# A helical minibinder against an oomycete LYR protein

The target is a Complex 1 LYR protein domain-containing protein from Oomycota, possibly a single domain of it. Every structure described here is a model, and every gain, loss or lack of change in binding is calculated rather than measured.

Target sequence: MSSKQAVLRLYKCMLRDASQFESYNYRRYAQRRVREEFRKNKSLPIGSAEAEKAVEVGHANAGMLHRQVIISKLYPPQLKSIMEQRC

Starting binder, 94 residues: SEEERRQAGHDRFVARVFALLEELVAVGLDPSLSVGEKRARRKAISRRLNRQFRRMERELADEPPSSPRVLLAGDLYLIYQSILRAQEAADRAQ

Structure prediction before any mutation:
């Protein structure tokens, strides 16, 4: 698999995970962060040390994002009623 | 720029909070820990989480309530509270 194809696949996987957040605020934040990272890295010379480090960081971020999605689905940001919160 | 610094600080806050939330969930799921050990570890993790939220609240003090950073911090706090409620319920079922 070429380095370019691997980067595009990673980006697609991260965007897919980012879209799974049910919280609107978090979903928009996660999608913005993924797009920002891709834009910063897409101009790096293929095969450069900078590009290889960016791929390594991207994989670490993808794993973190995936775990965040799992937690947010198991424990959604739901408010209790005002009376329940005050008790 | 100043905006870039604020956003970088907020991004670090988000990452730190989620790492602590992962630890909090992992403690609750660890079958090798007694109820007392789980309580002590959860209390220590919650102190760290509370410090992170207090720090971010100070850093966001001059931002409007509608700002994306304020709203996201609020959602993280609600996730944190949701985890605490689930763990309290699990403790009572035992």
């Amino acid at each position: 698999m070429s380095s370019k194809q691997a980067v595009l696949r990673l980006y697609k996987c991260m965007l897919r995970d980012a879209s799974q957040f049910e919280s609107y605020n978090y979903r928009r934040y996660a999608q913005r962060r993924v797009r920002e990272e891709f834009r910063k890295n897409k101009s790096l010379p293929i095969g450069s040390a900078e590009a290889e480090k960016a791929v390594e960081v991207g994989h670490a971020n993808a794993g973190m994002l995936h775990r965040q999605v799992i937690i947010s689905k198991l424990y959604p940001p739901q408010l209790k009623s005002i009376m329940e919160q005050r008790c | 720029s100043e905006e870039e610094r604020r956003q970088a600080g907020h991004d670090r806050f988000v990452a730190r909070v989620f790492a602590l939330l992962e630890e909090l969930v992992a403690v609750g799921l660890d079958p090798s820990l007694s109820v007392g050990e789980k309580r002590a570890r959860r209390k220590a993790i919650s102190r760290r989480l509370n410090r992170q939220f207090r720090r971010m609240e100070r850093e966001l003090a001059d931002e409007p309530p509608s700002s994306p950073r304020v709203l996201l911090a609020g959602d993280l706090y609600l996730i944190y509270q949701s985890i605490l409620r689930a763990q309290e319920a699990a403790d009572r079922a035992q």

The binder lays its first and third helices against the target. On helix 1, Asp11 forms a salt bridge with target Arg33 and a hydrogen bond with Tyr29, Phe18 rests against target Tyr26, Gln68 and Ile71, and Glu22 pairs with target Arg67. On helix 3, Leu72 and Leu76 meet target Tyr26, and Asp75 hydrogen-bonds to target Ser23 and Asn25. The rest of that helix follows the target loop containing Tyr75 and Pro77.

Each mutant is made from the baseline, the best binder so far, and compared with it.

## Q7Y/L71F/L72S

Predicted binding is much weaker for Q7Y/L71F/L72S, and no reliable pose emerges. In the starting design, Gln7 touches target Arg32, Leu71 touches target Asn25, and Leu72 lies against target Tyr26 and Tyr29. Serine may leave those two rings poorly covered, but the three mutations cannot be separated here.

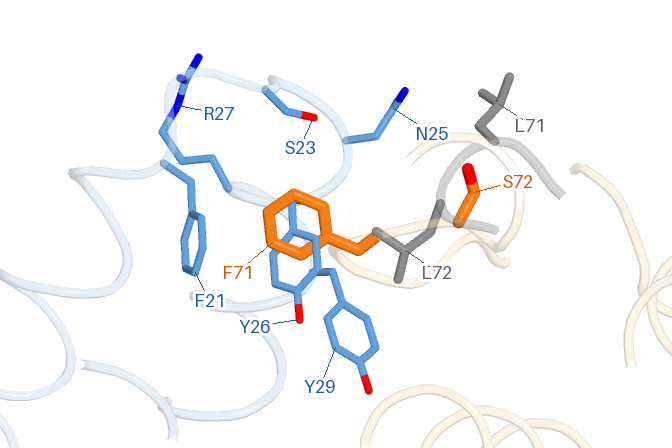
L71F and L72S, overlaid on the earlier pose near target Asn25, Tyr26 and Tyr29, with old side chains gray, new ones orange and target residues blue. These views use one predicted model apiece and draw its polar contacts as dashes; the text follows the consensus of the predictions, so the two can differ.

## H10F/L21F

With H10F/L21F, predicted binding is stronger. Neither original helix 1 residue has a steady target contact, whereas Phe10 reaches target Tyr29 and Phe21 reaches target Ile71. The added nonpolar contact plausibly outweighs the loss of Gln7's contact with target Arg32, although neither mutation can be credited alone. This mutant becomes the baseline.

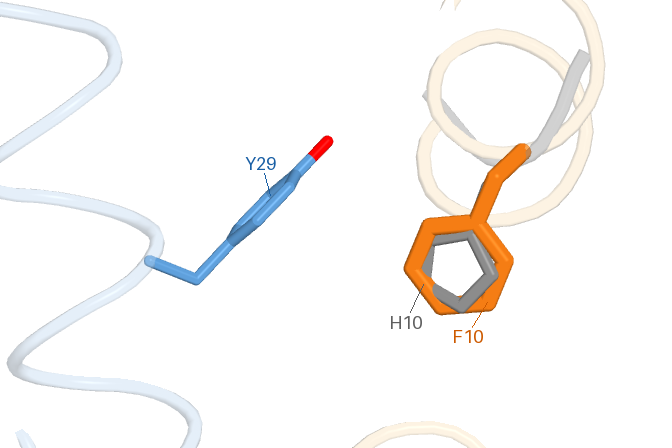
H10F beside target Tyr29.

## F21D

F21D makes predicted binding much weaker and leaves the placement of the binder uncertain. Lost contact between Phe21 and target Ile71 is unlikely to be the whole cause, since the original leucine had no steady contact either. A carboxylate probably suits these nonpolar surroundings poorly, and aspartate also tends to destabilize helices.

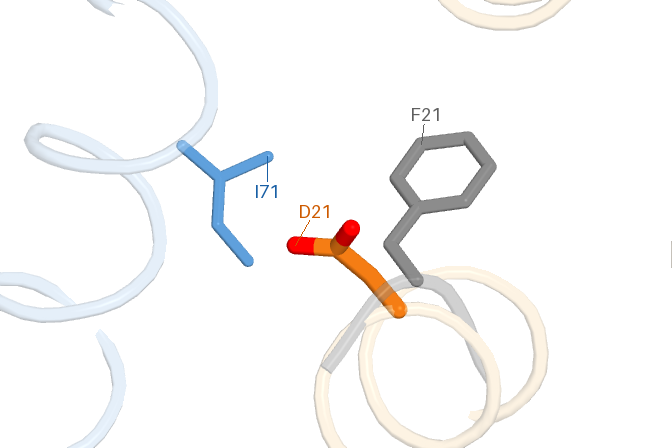
F21D overlaid on the earlier pose beside target Ile71.

## F10L/L78V

The F10L/L78V mutant leaves predicted binding about the same. Leu10 still meets target Tyr29, and Val78 still meets target Pro77, so smaller nonpolar groups appear adequate. Elsewhere, Gln7 gains a hydrogen bond to target Arg32 while Asp75 loses one to target Ser23. The baseline stays.

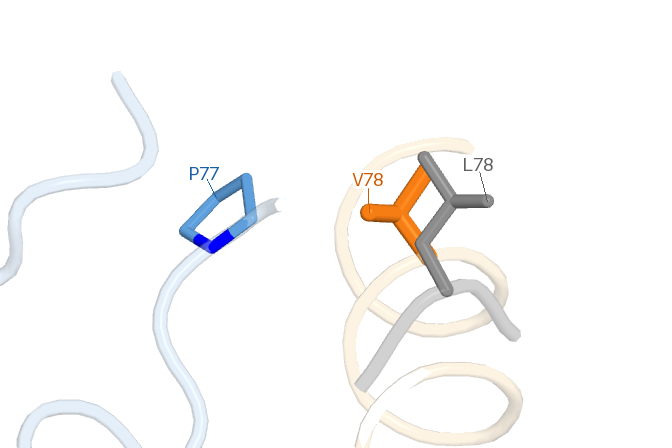
L78V beside target Pro77.

## I83T

Predicted binding becomes much weaker with I83T, which yields no dependable pose. In the baseline, Ile83 on helix 3 lies against target Tyr75. Threonine keeps the branched shape but is shorter and carries a hydroxyl, suggesting that this ring needs a fuller hydrocarbon partner.

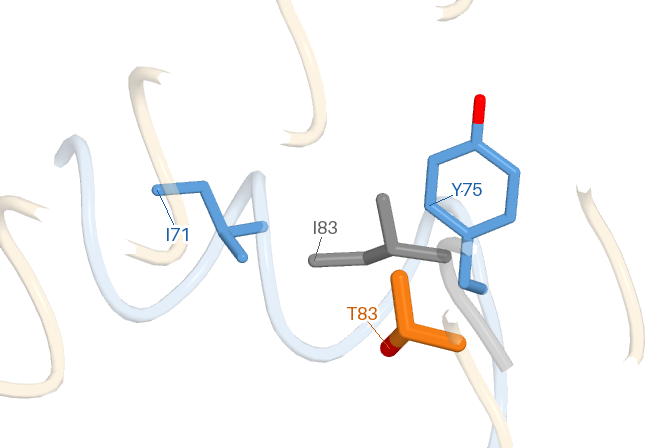
I83T near target Ile71 and Tyr75.

## F18I

F18I also gives much weaker predicted binding. Phe18 spans target Tyr26, Gln68 and Ile71, but isoleucine retains only Gln68. The binder's Val14 loses target Tyr26, and Phe21 and Glu22 lose target Ile71, although Val25 picks it up. The broad ring seems to seat this stretch of helix in a way that a compact branched chain cannot.

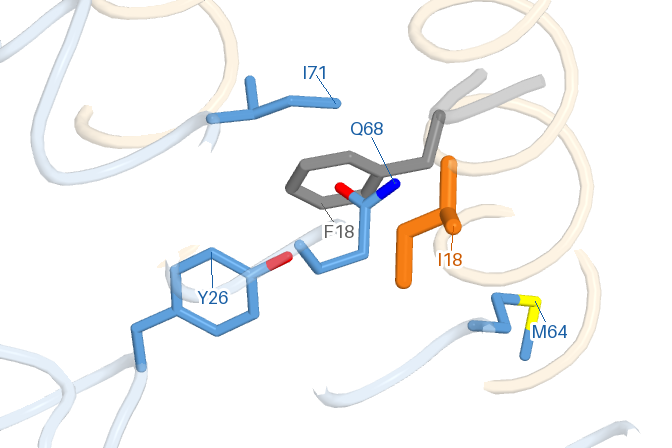
F18I among target Tyr26, Met64, Gln68 and Ile71.

## F21Y/A86Y

For F21Y/A86Y, predicted binding is weaker. Both tyrosines keep their predecessors' partners, target Ile71 for position 21 and target Tyr75 for position 86. However, Glu22 loses contact with target Ile71, and Asp75 loses its hydrogen bond to target Asn25. The extra bulk may shift the fit, though this pair alone cannot show which mutation is responsible.

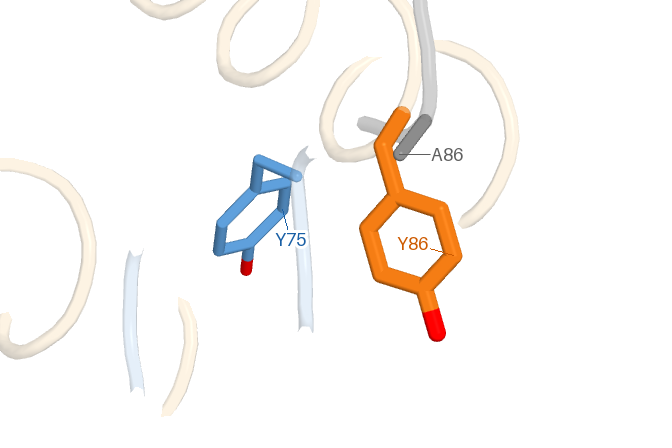
A86Y beside target Tyr75.

## L78Y

L78Y weakens predicted binding. Like leucine, the tyrosine rests on target Pro77, so the contacts do not explain the loss. Given that valine was tolerated in a double mutant, a modest aliphatic group may suit this loop better than a large ring.

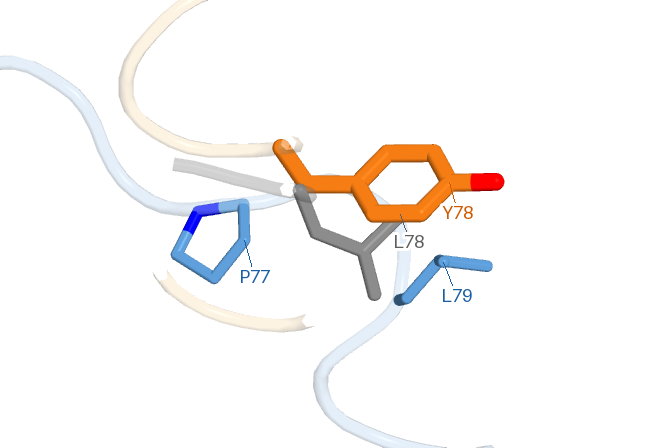
L78Y near target Pro77 and Leu79.

## E22D

Predicted binding is much weaker after E22D. Aspartate preserves the salt bridge to target Arg67 but gives up glutamate's packing against target Arg67 and Ile71. Val14 also loses target Tyr26. Charge alone appears insufficient: the extra methylene probably lets glutamate form the ion pair while staying snug against the target.

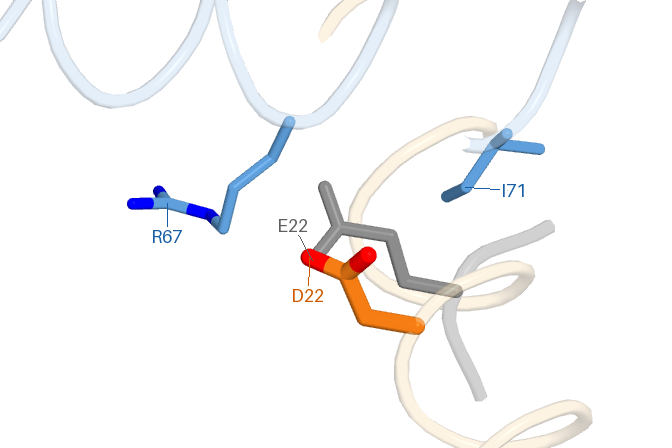
E22D near target Arg67 and Ile71.

## A86Y

On its own, A86Y gives weaker predicted binding. Alanine and tyrosine both touch target Tyr75, and no changed contact accounts for the decline. The mutation could explain the earlier F21Y/A86Y result, which leaves the effect of Tyr21 unresolved.

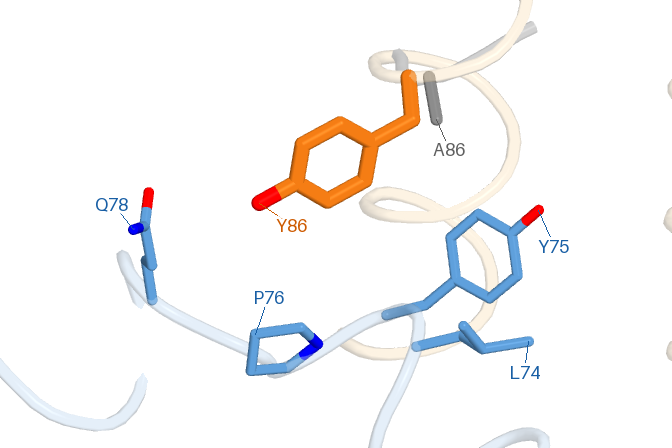
A86Y near target Leu74, Tyr75, Pro76 and Gln78.

## L72F

L72F has little effect on predicted binding. Phenylalanine keeps leucine's contacts with target Tyr26 and Tyr29 but not Asn25. The hydrogen bond to target Tyr29 passes from Asp11 to Gln7, and Val14 loses target Tyr26. Either hydrophobic side chain seems able to cover the tyrosines, and the baseline keeps leucine.

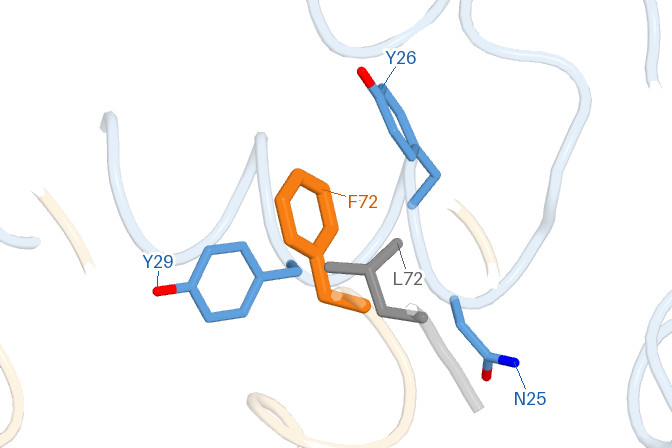
L72F against target Asn25, Tyr26 and Tyr29.

## I79S

With I79S, predicted binding is stronger. Isoleucine rests against target Pro77, whereas serine hydrogen-bonds to target Tyr26 and to the backbone of target Tyr75. The binder's Asp75 also gains packing against target Asn25 and Tyr26, and a backbone hydrogen bond with Tyr26.

A small hydroxyl-bearing side chain apparently satisfies polar groups that isoleucine cannot, and may let helix 3 settle closer. The gain comes even though Val14 loses target Tyr26 and Phe18 loses target Ile71. Ser79 joins Phe10 and Phe21 in the baseline.

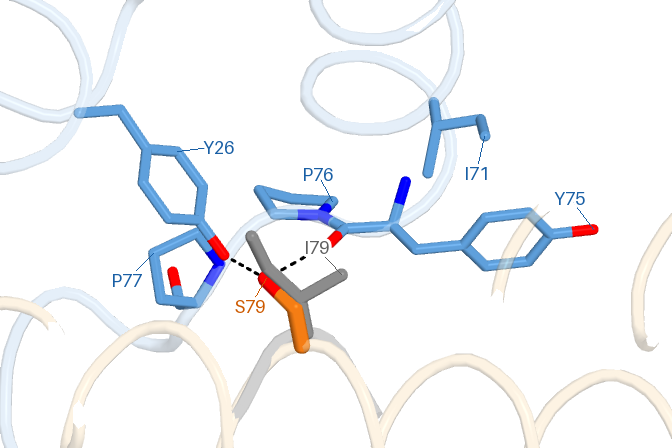
I79S among target Tyr26, Ile71, Tyr75, Pro76 and Pro77.

## Q7Y

Predicted binding is essentially unchanged by Q7Y. Gln7 only grazes target Tyr29 and Arg32, while tyrosine lies against Arg32 and hydrogen-bonds to it. Farther along the helix, Phe18 and Glu22 gain hydrogen bonds with target Gln68, but Phe21 and Glu22 lose target Ile71, so the changes may cancel. The mutation is not kept. Its neutrality points to L71F or L72S as the trouble in the first mutant, although the baseline has since changed.

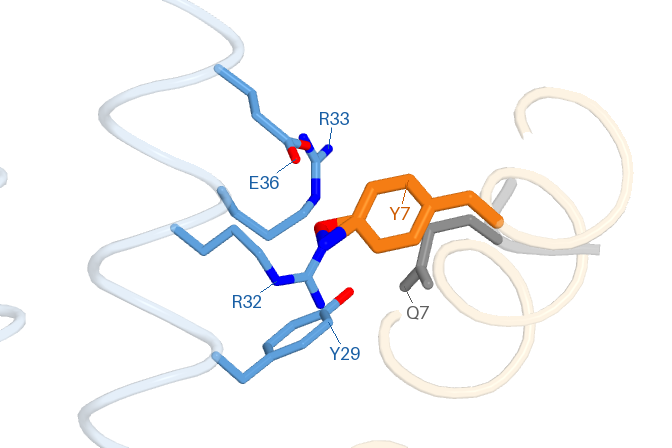
Q7Y near target Tyr29, Arg32, Arg33 and Glu36.

## D11N/E22Q/L76N

The D11N/E22Q/L76N mutant has much weaker predicted binding and no trustworthy pose. It removes the charges that pair Asp11 with target Arg33 and Glu22 with target Arg67. It also puts a polar amide where Leu76 meets target Tyr26. Any of these changes could be costly, and their shares are unknown.

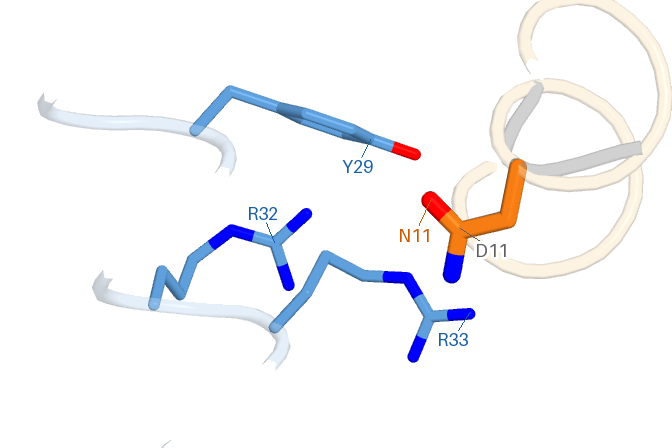
D11N overlaid on the earlier pose near target Tyr29, Arg32 and Arg33.

## D75I

D75I leaves predicted binding much weaker, again without a convincing pose. The binder's Asp75 hydrogen-bonds to target Ser23 and Asn25 while nestling against Tyr26 and Pro77. Isoleucine's side chain cannot accept hydrogen bonds, so it probably leaves those polar groups without a partner.

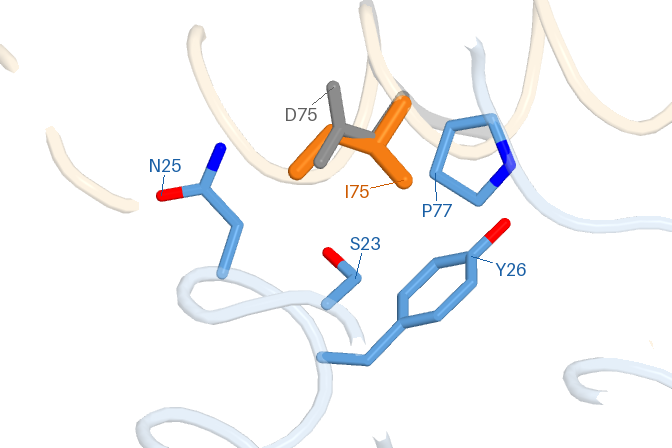
D75I overlaid on the earlier pose among target Ser23, Asn25, Tyr26 and Pro77.

## A15L/R39E/L71Q

For A15L/R39E/L71Q, predicted binding is stronger. The mutated residues contribute little directly. Leu15 brushes target Met64, where alanine had no steady contact, and Gln71 grazes target Asn25 just as leucine did. Position 39, on helix 2, has no steady target contact with either charge.

The clearer changes lie elsewhere. Phe18 gains packing against target Met64 and a backbone hydrogen bond with Gln68, and Glu22 also bonds to target Gln68. Meanwhile, Phe21 and Glu22 lose target Ile71, and Val25 loses target Tyr75. A similar shift accompanied the neutral Q7Y, so these contacts do not fully explain the gain. All three mutations enter the baseline, with none individually credited.

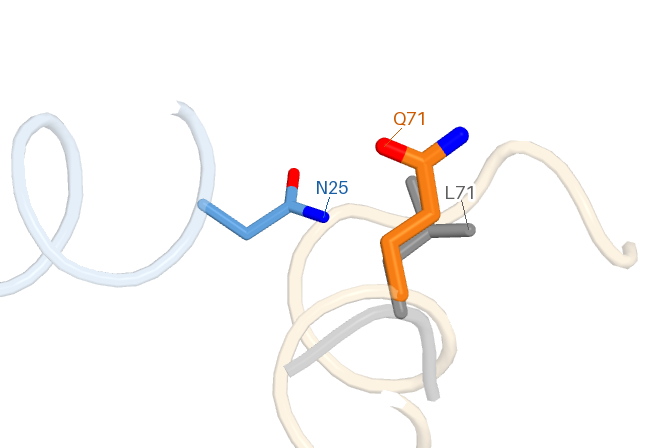
L71Q beside target Asn25.

## D11W/F18H

Predicted binding is much weaker with D11W/F18H, and the model finds no secure pose. Tryptophan cannot reproduce Asp11's salt bridges to target Arg32 and Arg33. Histidine offers a smaller, more polar ring where Phe18 meets target Tyr26, Met64 and Gln68. Either mutation could account for the loss.

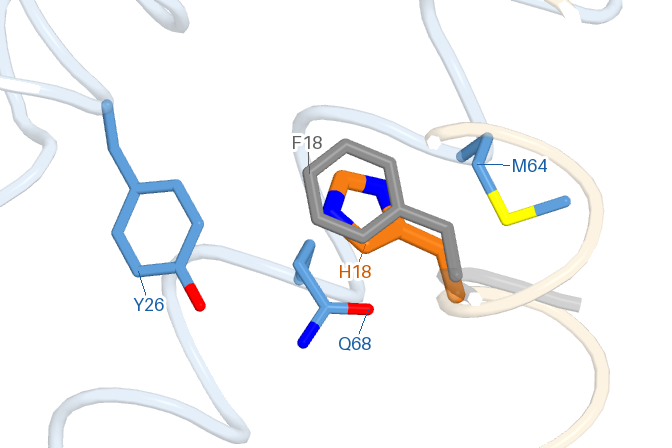
F18H overlaid near target Tyr26, Met64 and Gln68.

## The final design and what the target favors

The best design carries H10F/A15L/L21F/R39E/L71Q/I79S. Its predicted binding is much stronger than that of the starting design, and its interface is modelled with confidence.

Final sequence: SEEERRQAGFDRFVLRVFALFEELVAVGLDPSLSVGEKEARRKAISRRLNRQFRRMERELADEPPSSPRVQLAGDLYLSYQSILRAQEAADRAQ

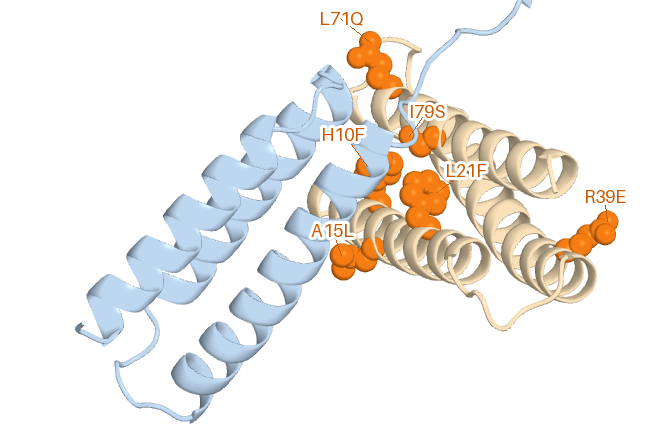
The final complex, with the target pale blue, the binder pale orange and the side chains that differ from the start shown as orange spheres.

On helix 1, the predictions favor phenylalanine at position 18, spanning target Tyr26, Met64 and Gln68, and glutamate at 22, with both the charge and the reach for target Arg67. Asp11 complements target Arg32 and Arg33, although it is only ever mutated in combination. Phenylalanine or leucine at 10 appears able to cover target Tyr29. Position 21 does better uncharged, even though Phe21 makes no steady target contact in the final model.

On helix 3, they favor two small polar residues amid nonpolar ones. Asp75 bonds to target Ser23 and Asn25, and Ser79 bonds to target Tyr26. Around them, leucine or phenylalanine at 72 and leucine at 76 cover target Tyr26, a modest aliphatic residue at 78 meets target Pro77, and Ile83 and the small Ala86 lie against target Tyr75.

The predictions disfavor shortening the side chains at 18, 22 or 83, placing aspartate at 21, adding tyrosine at 78 or 86, and using isoleucine at 75 or 79, where the target offers hydrogen-bonding partners.